Student: A proline, the second of an adjacent pair, sits in the target loop that this antibody Fv approaches. The target is a YcfA family protein, with this sequence: MDKLPVVSGREVVRRLEKVGFVFVRRKGSHMILRREVPPKMTLSVPDHKELKRRTLKSILRQVNLPVEEFERLK

The starting heavy and light variable domains are: VH: QITLKESGPTLVKPTQTLTLTCTFSGFSLSTSGIVVSWIRQPPGKALEWLALIQSDDNKYNNPSLKSRLTVTKDTSKNQVVLTMTNMDPVDTATYYCARINFYGVFDYWGQGTLVTVSS VL: DIQMTQSPSSLSTSVGDRVTITCRASQGIKKWLAWYQQKPGKAPKLLIYEKSKLQSGVASRFSGSGSGTDFTFTISSLQPEDVATYFCQQYWSTNKTFGQGTKLEIK

Predicted starting complex, target first:
Amino acid sequence: MDKLPVVSGREVVRRLEKVGFVFVRRKGSHMILRREVPPKMTLSVPDHKELKRRTLKSILRQVNLPVEEFERLK
Amino acid sequence: QITLKESGPTLVKPTQTLTLTCTFSGFSLSTSGIVVSWIRQPPGKALEWLALIQSDDNKYNNPSLKSRLTVTKDTSKNQVVLTMTNMDPVDTATYYCARINFYGVFDYWGQGTLVTVSS
Amino acid sequence: DIQMTQSPSSLSTSVGDRVTITCRASQGIKKWLAWYQQKPGKAPKLLIYEKSKLQSGVASRFSGSGSGTDFTFTISSLQPEDVATYFCQQYWSTNKTFGQGTKLEIK
Repeated sequence: MDKLPVVSGREVVRRLEKVGFVFVRRKGSHMILRREVPPKMTLSVPDHKELKRRTLKSILRQVNLPVEEFERLK
Repeated sequence: QITLKESGPTLVKPTQTLTLTCTFSGFSLSTSGIVVSWIRQPPGKALEWLALIQSDDNKYNNPSLKSRLTVTKDTSKNQVVLTMTNMDPVDTATYYCARINFYGVFDYWGQGTLVTVSS
Repeated sequence: DIQMTQSPSSLSTSVGDRVTITCRASQGIKKWLAWYQQKPGKAPKLLIYEKSKLQSGVASRFSGSGSGTDFTFTISSLQPEDVATYFCQQYWSTNKTFGQGTKLEIK
């Protein structure tokens, strides 16, 4: 059964760092990440204890990361 | 199932413009972070990256060829188009389109199409 | 432009032998190196990425190592189906570049 996990913004950042994202700066309540390797992109992740389902889905779509692969980055 | 397929002319004359179409299925360029790229391989030689286009319409060309290359997309048709001007016999190669995955590598390739540039 | 220099250009060896192919980058590329297999008339197939991570569905006899500018690809025990050309590719930069390839044959 594939469903979106319940994760914090900081857990998302930790997992994305494994695929070439680095923390750049904080902007308000958001952590700004940039992918170091092409394709390069900038991503904003809310620093919340629990991300809303829509927010996590949007992040995974932006980075083209299937839920299964995201879970493998635990 | 993810597939990509190249289509277009197999023979062009020197100075002509080459137009190749990559038609793909199993993914969409409307999804952020998806990248489609063109690569070529002259017979018996190394692969050469040509260009890529991202879902946000950002485009990057190989600097050695950049003025000759145009890459565009039609998201509704699941197509990416490469245009390469002023073809020369040294441009004879098999042309591939490929997807770049979330790790940044080419994980799915089309079968390739041989383009011969000859008088 | 990051040049990728591969060695050797061709190699002939026996089934069961260990095969080693090297790839050198003209500048540091960290771990952002991939290895591909290409059989005649076919598109390349990804074997290894991030210098040492095995792509899903790829046999465990394939491995990679290295750091910075010097990278190694190994087949621990050559099989008949491994006859192909192998090449490295850096993806540290947007202008992706490939090694010239190593043609692997069986004696």

How does the antibody meet that proline?

Tutor: With each chain numbered sequentially, it is target Pro39, and heavy Val35 and Gln54 rest against it. Nothing here is measured in a lab: the structures and the effect of each replacement are computed predictions.

Student: What does heavy Gln54His do in CDR-H2?

Tutor: It ranks about the same. Either side chain lies against target Pro39, so glutamine stays.

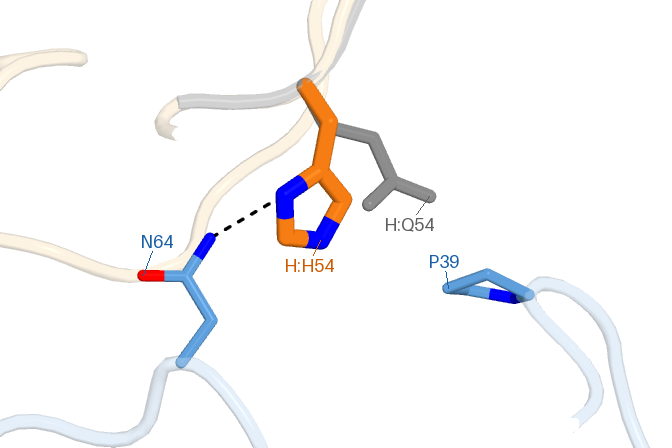
Heavy Gln54His is overlaid near target Pro39 and Asn64, with the old side chain gray, the new one orange and target residues blue. Each close-up shows one of several predicted models, with close polar atoms joined by dashes; a bond that most other predictions lack is treated as absent in the text.

Student: And heavy Phe102Asn, in CDR-H3?

Tutor: Predicted affinity falls. Phenylalanine packs against target Leu65, Pro66 and Glu69, while its backbone hydrogen-bonds to target Arg35. The mutant cannot be placed reliably, but a small polar amide probably cannot cover that largely nonpolar patch.

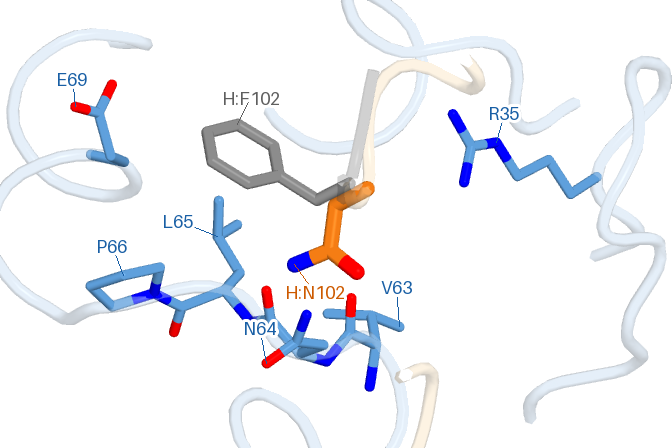
Heavy Phe102Asn is laid onto the earlier pose beside target Arg35, Leu65, Pro66 and Glu69.

Student: What about heavy Thr31Tyr/Ser32Val in CDR-H1?

Tutor: The ranking hardly moves, and neither is kept. Tyrosine reaches target Arg61, whereas threonine only grazes target Asn64. Valine trades serine's hydrogen bond to the target Gln62 backbone for packing against target Met41 and Gln62, so gains and losses may cancel.

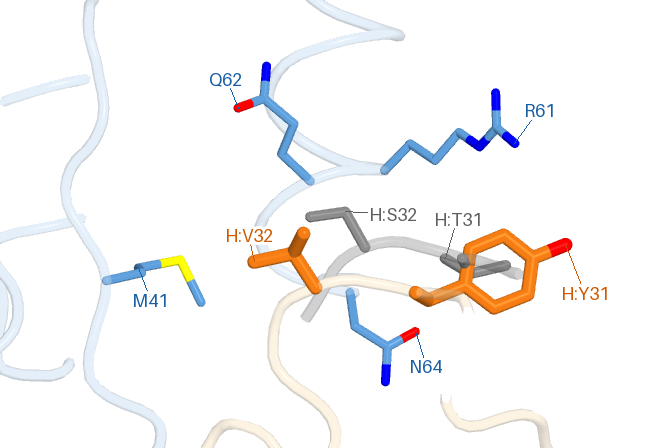
Heavy Thr31Tyr/Ser32Val appears with target Met41, Arg61, Gln62 and Asn64.

Student: How does heavy Phe102His/Tyr103Trp fare in CDR-H3?

Tutor: It ranks worse. Both the phenylalanine on the target's Leu65 patch and the tyrosine on target Val19 change, and the resulting pose is uncertain, so neither replacement can be blamed alone.

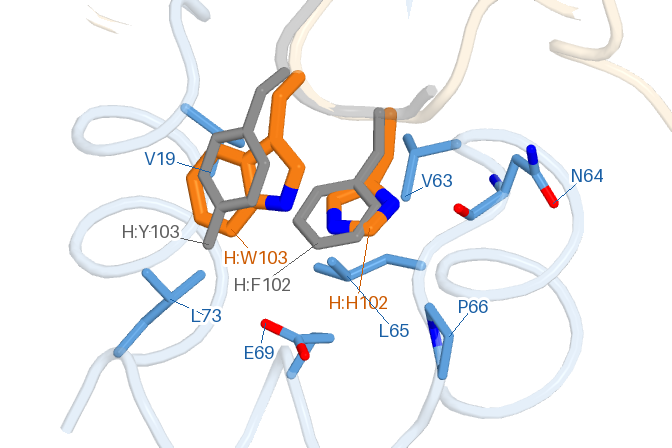
Heavy Phe102His/Tyr103Trp appears with target Val19, Leu65, Pro66 and Glu69.

Student: And light Trp32Glu, in CDR-L1?

Tutor: The modelled interface deteriorates. Tryptophan covers target Gly20 and Val37. Glutamate has no dependable placement, but a small charged group is probably a poor substitute for a broad ring on that surface.

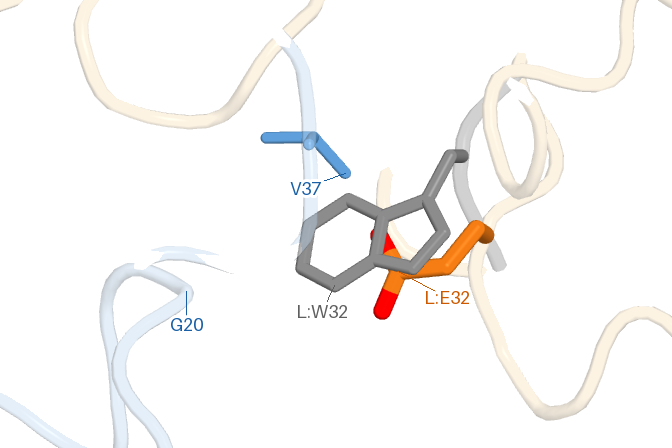
Light Trp32Glu is shown beside target Gly20 and Val37.

Student: What happens with light Lys96Phe in CDR-L3?

Tutor: Predicted affinity rises, making this the best design so far. Lysine only brushes target Pro38, while phenylalanine packs against it. Aromatic faces pair well with proline rings, which plausibly explains the gain.

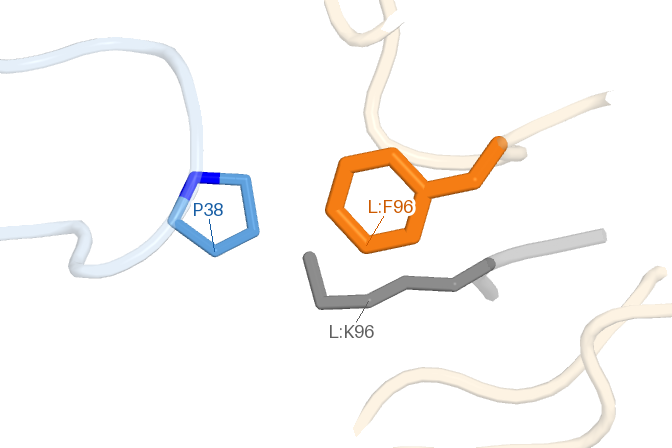
Light Lys96Phe is shown beside target Pro38.

Student: Building on that, what does heavy Phe102Arg do?

Tutor: This mutant ranks worse. Arginine keeps the backbone hydrogen bond to target Arg35 and forms a salt bridge with target Glu69, but loses the ring's packing. The charge pair apparently cannot make up for uncovering target Leu65 and Pro66.

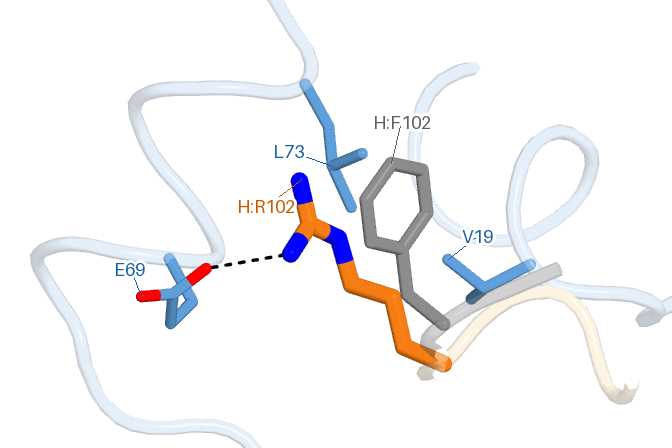
Heavy Phe102Arg is overlaid near target Val19, Glu69 and Leu73.

Student: And next door, heavy Asn101Glu?

Tutor: Predicted affinity decreases. Asparagine has no stable target contact, whereas glutamate brings a negative charge near target Glu69. Repulsion likely outweighs a new backbone hydrogen bond from heavy Gly33 to target Asn64.

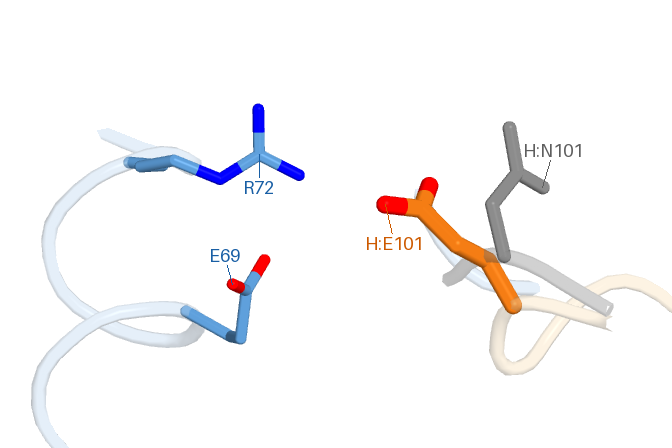
Heavy Asn101Glu is overlaid near target Glu69 and Arg72.

Student: What about light Glu50Gln in CDR-L2?

Tutor: It ranks far better and is carried forward. Glutamate scarcely reaches target Lys18, but glutamine hydrogen-bonds to its backbone. An amide can donate a hydrogen bond where a carboxylate cannot, which may be the reason. Light Thr94 also gains packing against target Lys40.

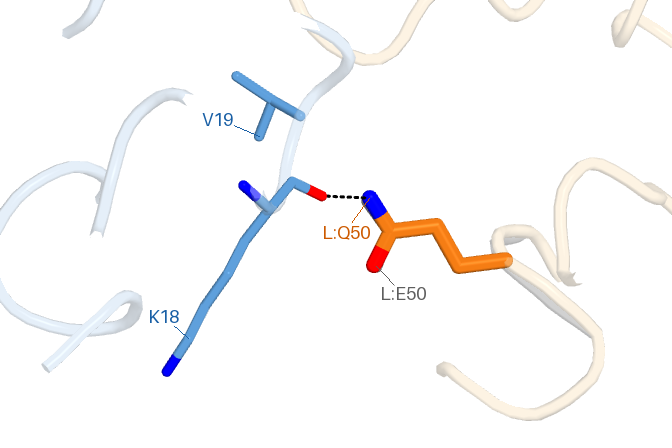
Light Glu50Gln appears with target Lys18 and Val19.

Student: How does heavy Tyr103Arg compare with that design?

Tutor: It ranks worse. Tyrosine packs against target Val19 and now hydrogen-bonds to target Glu69. Arginine makes a salt bridge with that glutamate and a backbone hydrogen bond to target Arg35, but the lost packing may cost more in this setting.

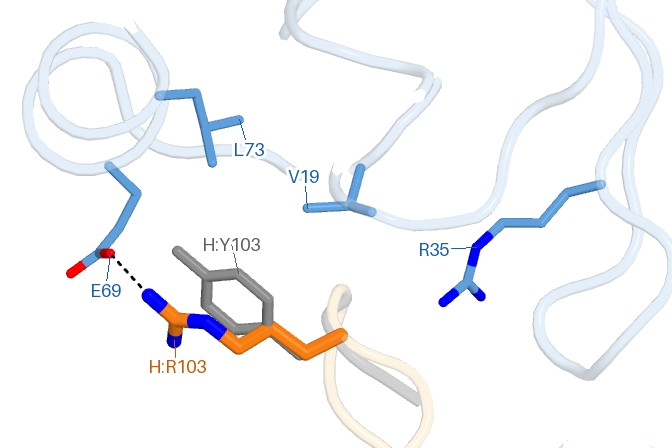
Heavy Tyr103Arg appears with target Val19, Arg35, Glu69 and Leu73.

Student: And light Gln50Lys?

Tutor: Predicted affinity falls sharply, so glutamine stays. Both residues bond to the target Lys18 backbone, but a positive charge beside that lysine may be unwelcome. The interface also shifts: light Trp32 and Tyr91 gain packing against target Val37, while heavy Ser32, Leu52 and Gln54 lose contacts with target Gln62, Pro38 and Lys40, respectively.

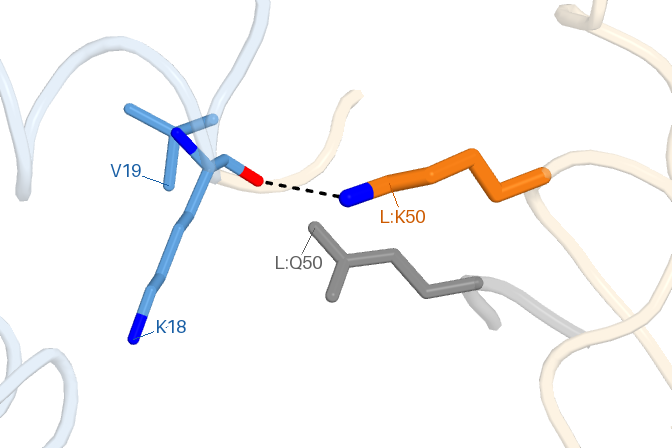
Light Gln50Lys is shown beside target Lys18 and Val19.

Student: What about heavy Tyr103Arg/light Trp92His, spanning CDR-H3 and CDR-L3?

Tutor: The modelled interface improves, and both join the best design so far. Arginine again exchanges tyrosine's contacts for the salt bridge to target Glu69 and the backbone bond to target Arg35, while heavy Phe102 loses its own bond there. Heavy Ile100 gains packing against target Pro39, and light Phe96 against target Val37.

Since arginine alone ranks worse, histidine makes the difference in this pairing. Its own contacts do not show why: like tryptophan, it merely skims target Val37.

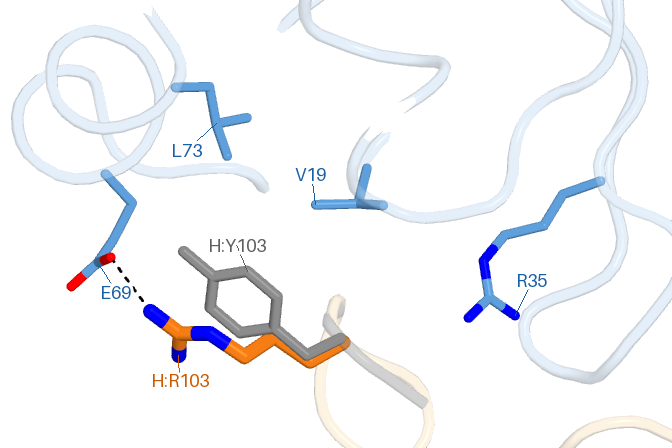
The pair's heavy Tyr103Arg replacement appears with target Val19, Arg35, Glu69 and Leu73.

Student: What does heavy Asn101Val do?

Tutor: Predicted affinity increases, and valine is kept. Asparagine now grazes target Pro39, and valine only grazes target Pro39 and Asn64. Heavy Arg103 even loses its backbone bond to target Arg35 and nears the like charge of target Arg72, so the contacts leave this gain unexplained.

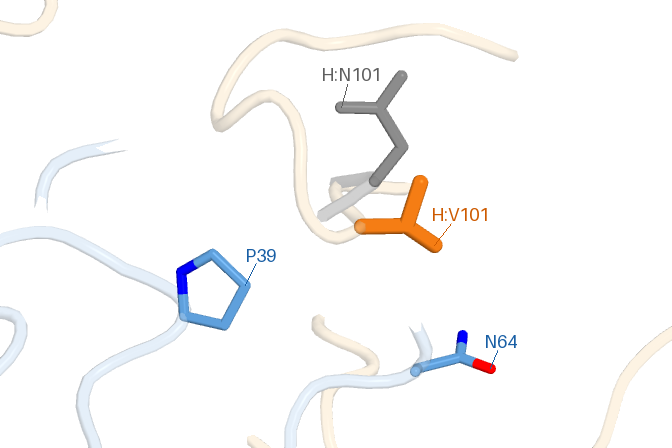
Heavy Asn101Val is shown beside target Pro39 and Asn64.

Student: And heavy Tyr60Arg, in CDR-H2?

Tutor: The modelled interface deteriorates. Tyrosine lies against target Lys40, whereas arginine finds no lasting contact, perhaps because both are positive. Heavy Gln54 and light Thr94 also lose contacts with that lysine, and heavy Leu52 leaves target Pro38. A new salt bridge from light Lys30 to target Glu36, and packing of light Trp32 against target Val37, apparently do not compensate.

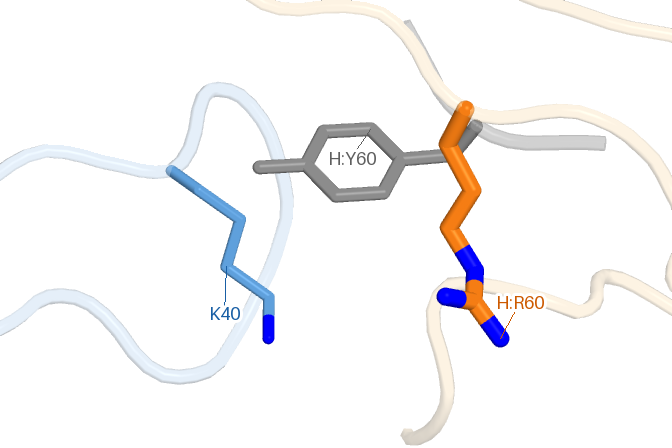
Heavy Tyr60Arg is shown beside target Lys40.

Student: How does heavy Thr31Tyr fare by itself?

Tutor: Predicted affinity is essentially unchanged, so threonine stays. It only brushes target Asn64, and tyrosine has no consistent partner, although heavy Ile34 gains packing against that asparagine.

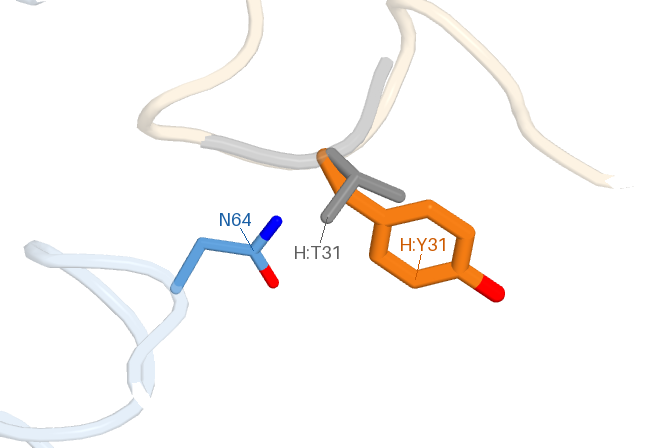
Heavy Thr31Tyr appears with target Asn64.

Student: Which design is best overall?

Tutor: The one with heavy Asn101Val/Tyr103Arg and light Glu50Gln/Trp92His/Lys96Phe. It ranks far better than the start, and its interface is confidently predicted. Its sequence is: VH: QITLKESGPTLVKPTQTLTLTCTFSGFSLSTSGIVVSWIRQPPGKALEWLALIQSDDNKYNNPSLKSRLTVTKDTSKNQVVLTMTNMDPVDTATYYCARIVFRGVFDYWGQGTLVTVSS VL: DIQMTQSPSSLSTSVGDRVTITCRASQGIKKWLAWYQQKPGKAPKLLIYQKSKLQSGVASRFSGSGSGTDFTFTISSLQPEDVATYFCQQYHSTNFTFGQGTKLEIK

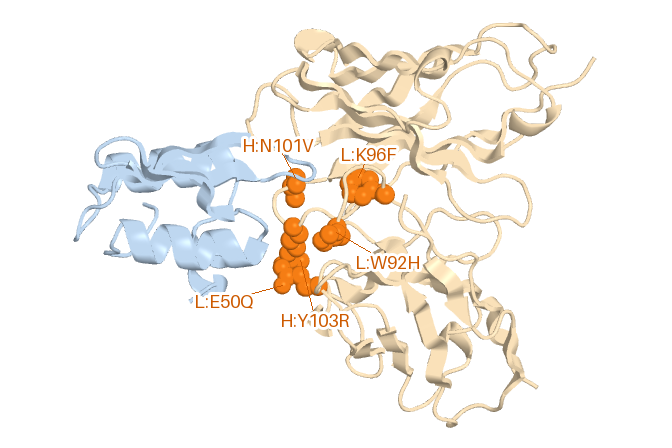
The final complex shows the target in pale blue and the binder in pale orange, with side chains that differ from the start as orange spheres.

Student: So what does this target want from a binder?

Tutor: The predictions favor nonpolar cover for the target loop from Val37 to Lys40: light Phe96 and heavy Val35, Leu52 and Ile100 around the prolines, and heavy Tyr60 against the lysine. They also favor aromatic rings on the neighboring patches, heavy Phe102 on target Leu65 and Pro66, and light Trp32 on target Val19 and Gly20. At light position 50, they prefer a neutral hydrogen-bond donor for the target Lys18 backbone over either charge. Valine is favored at heavy position 101, and arginine at heavy position 103 comes out ahead only alongside light His92.

They disfavor a negative charge near target Glu69, and charged or small polar substitutes for the rings at heavy positions 60 and 102 and light position 32, even when a salt bridge is gained.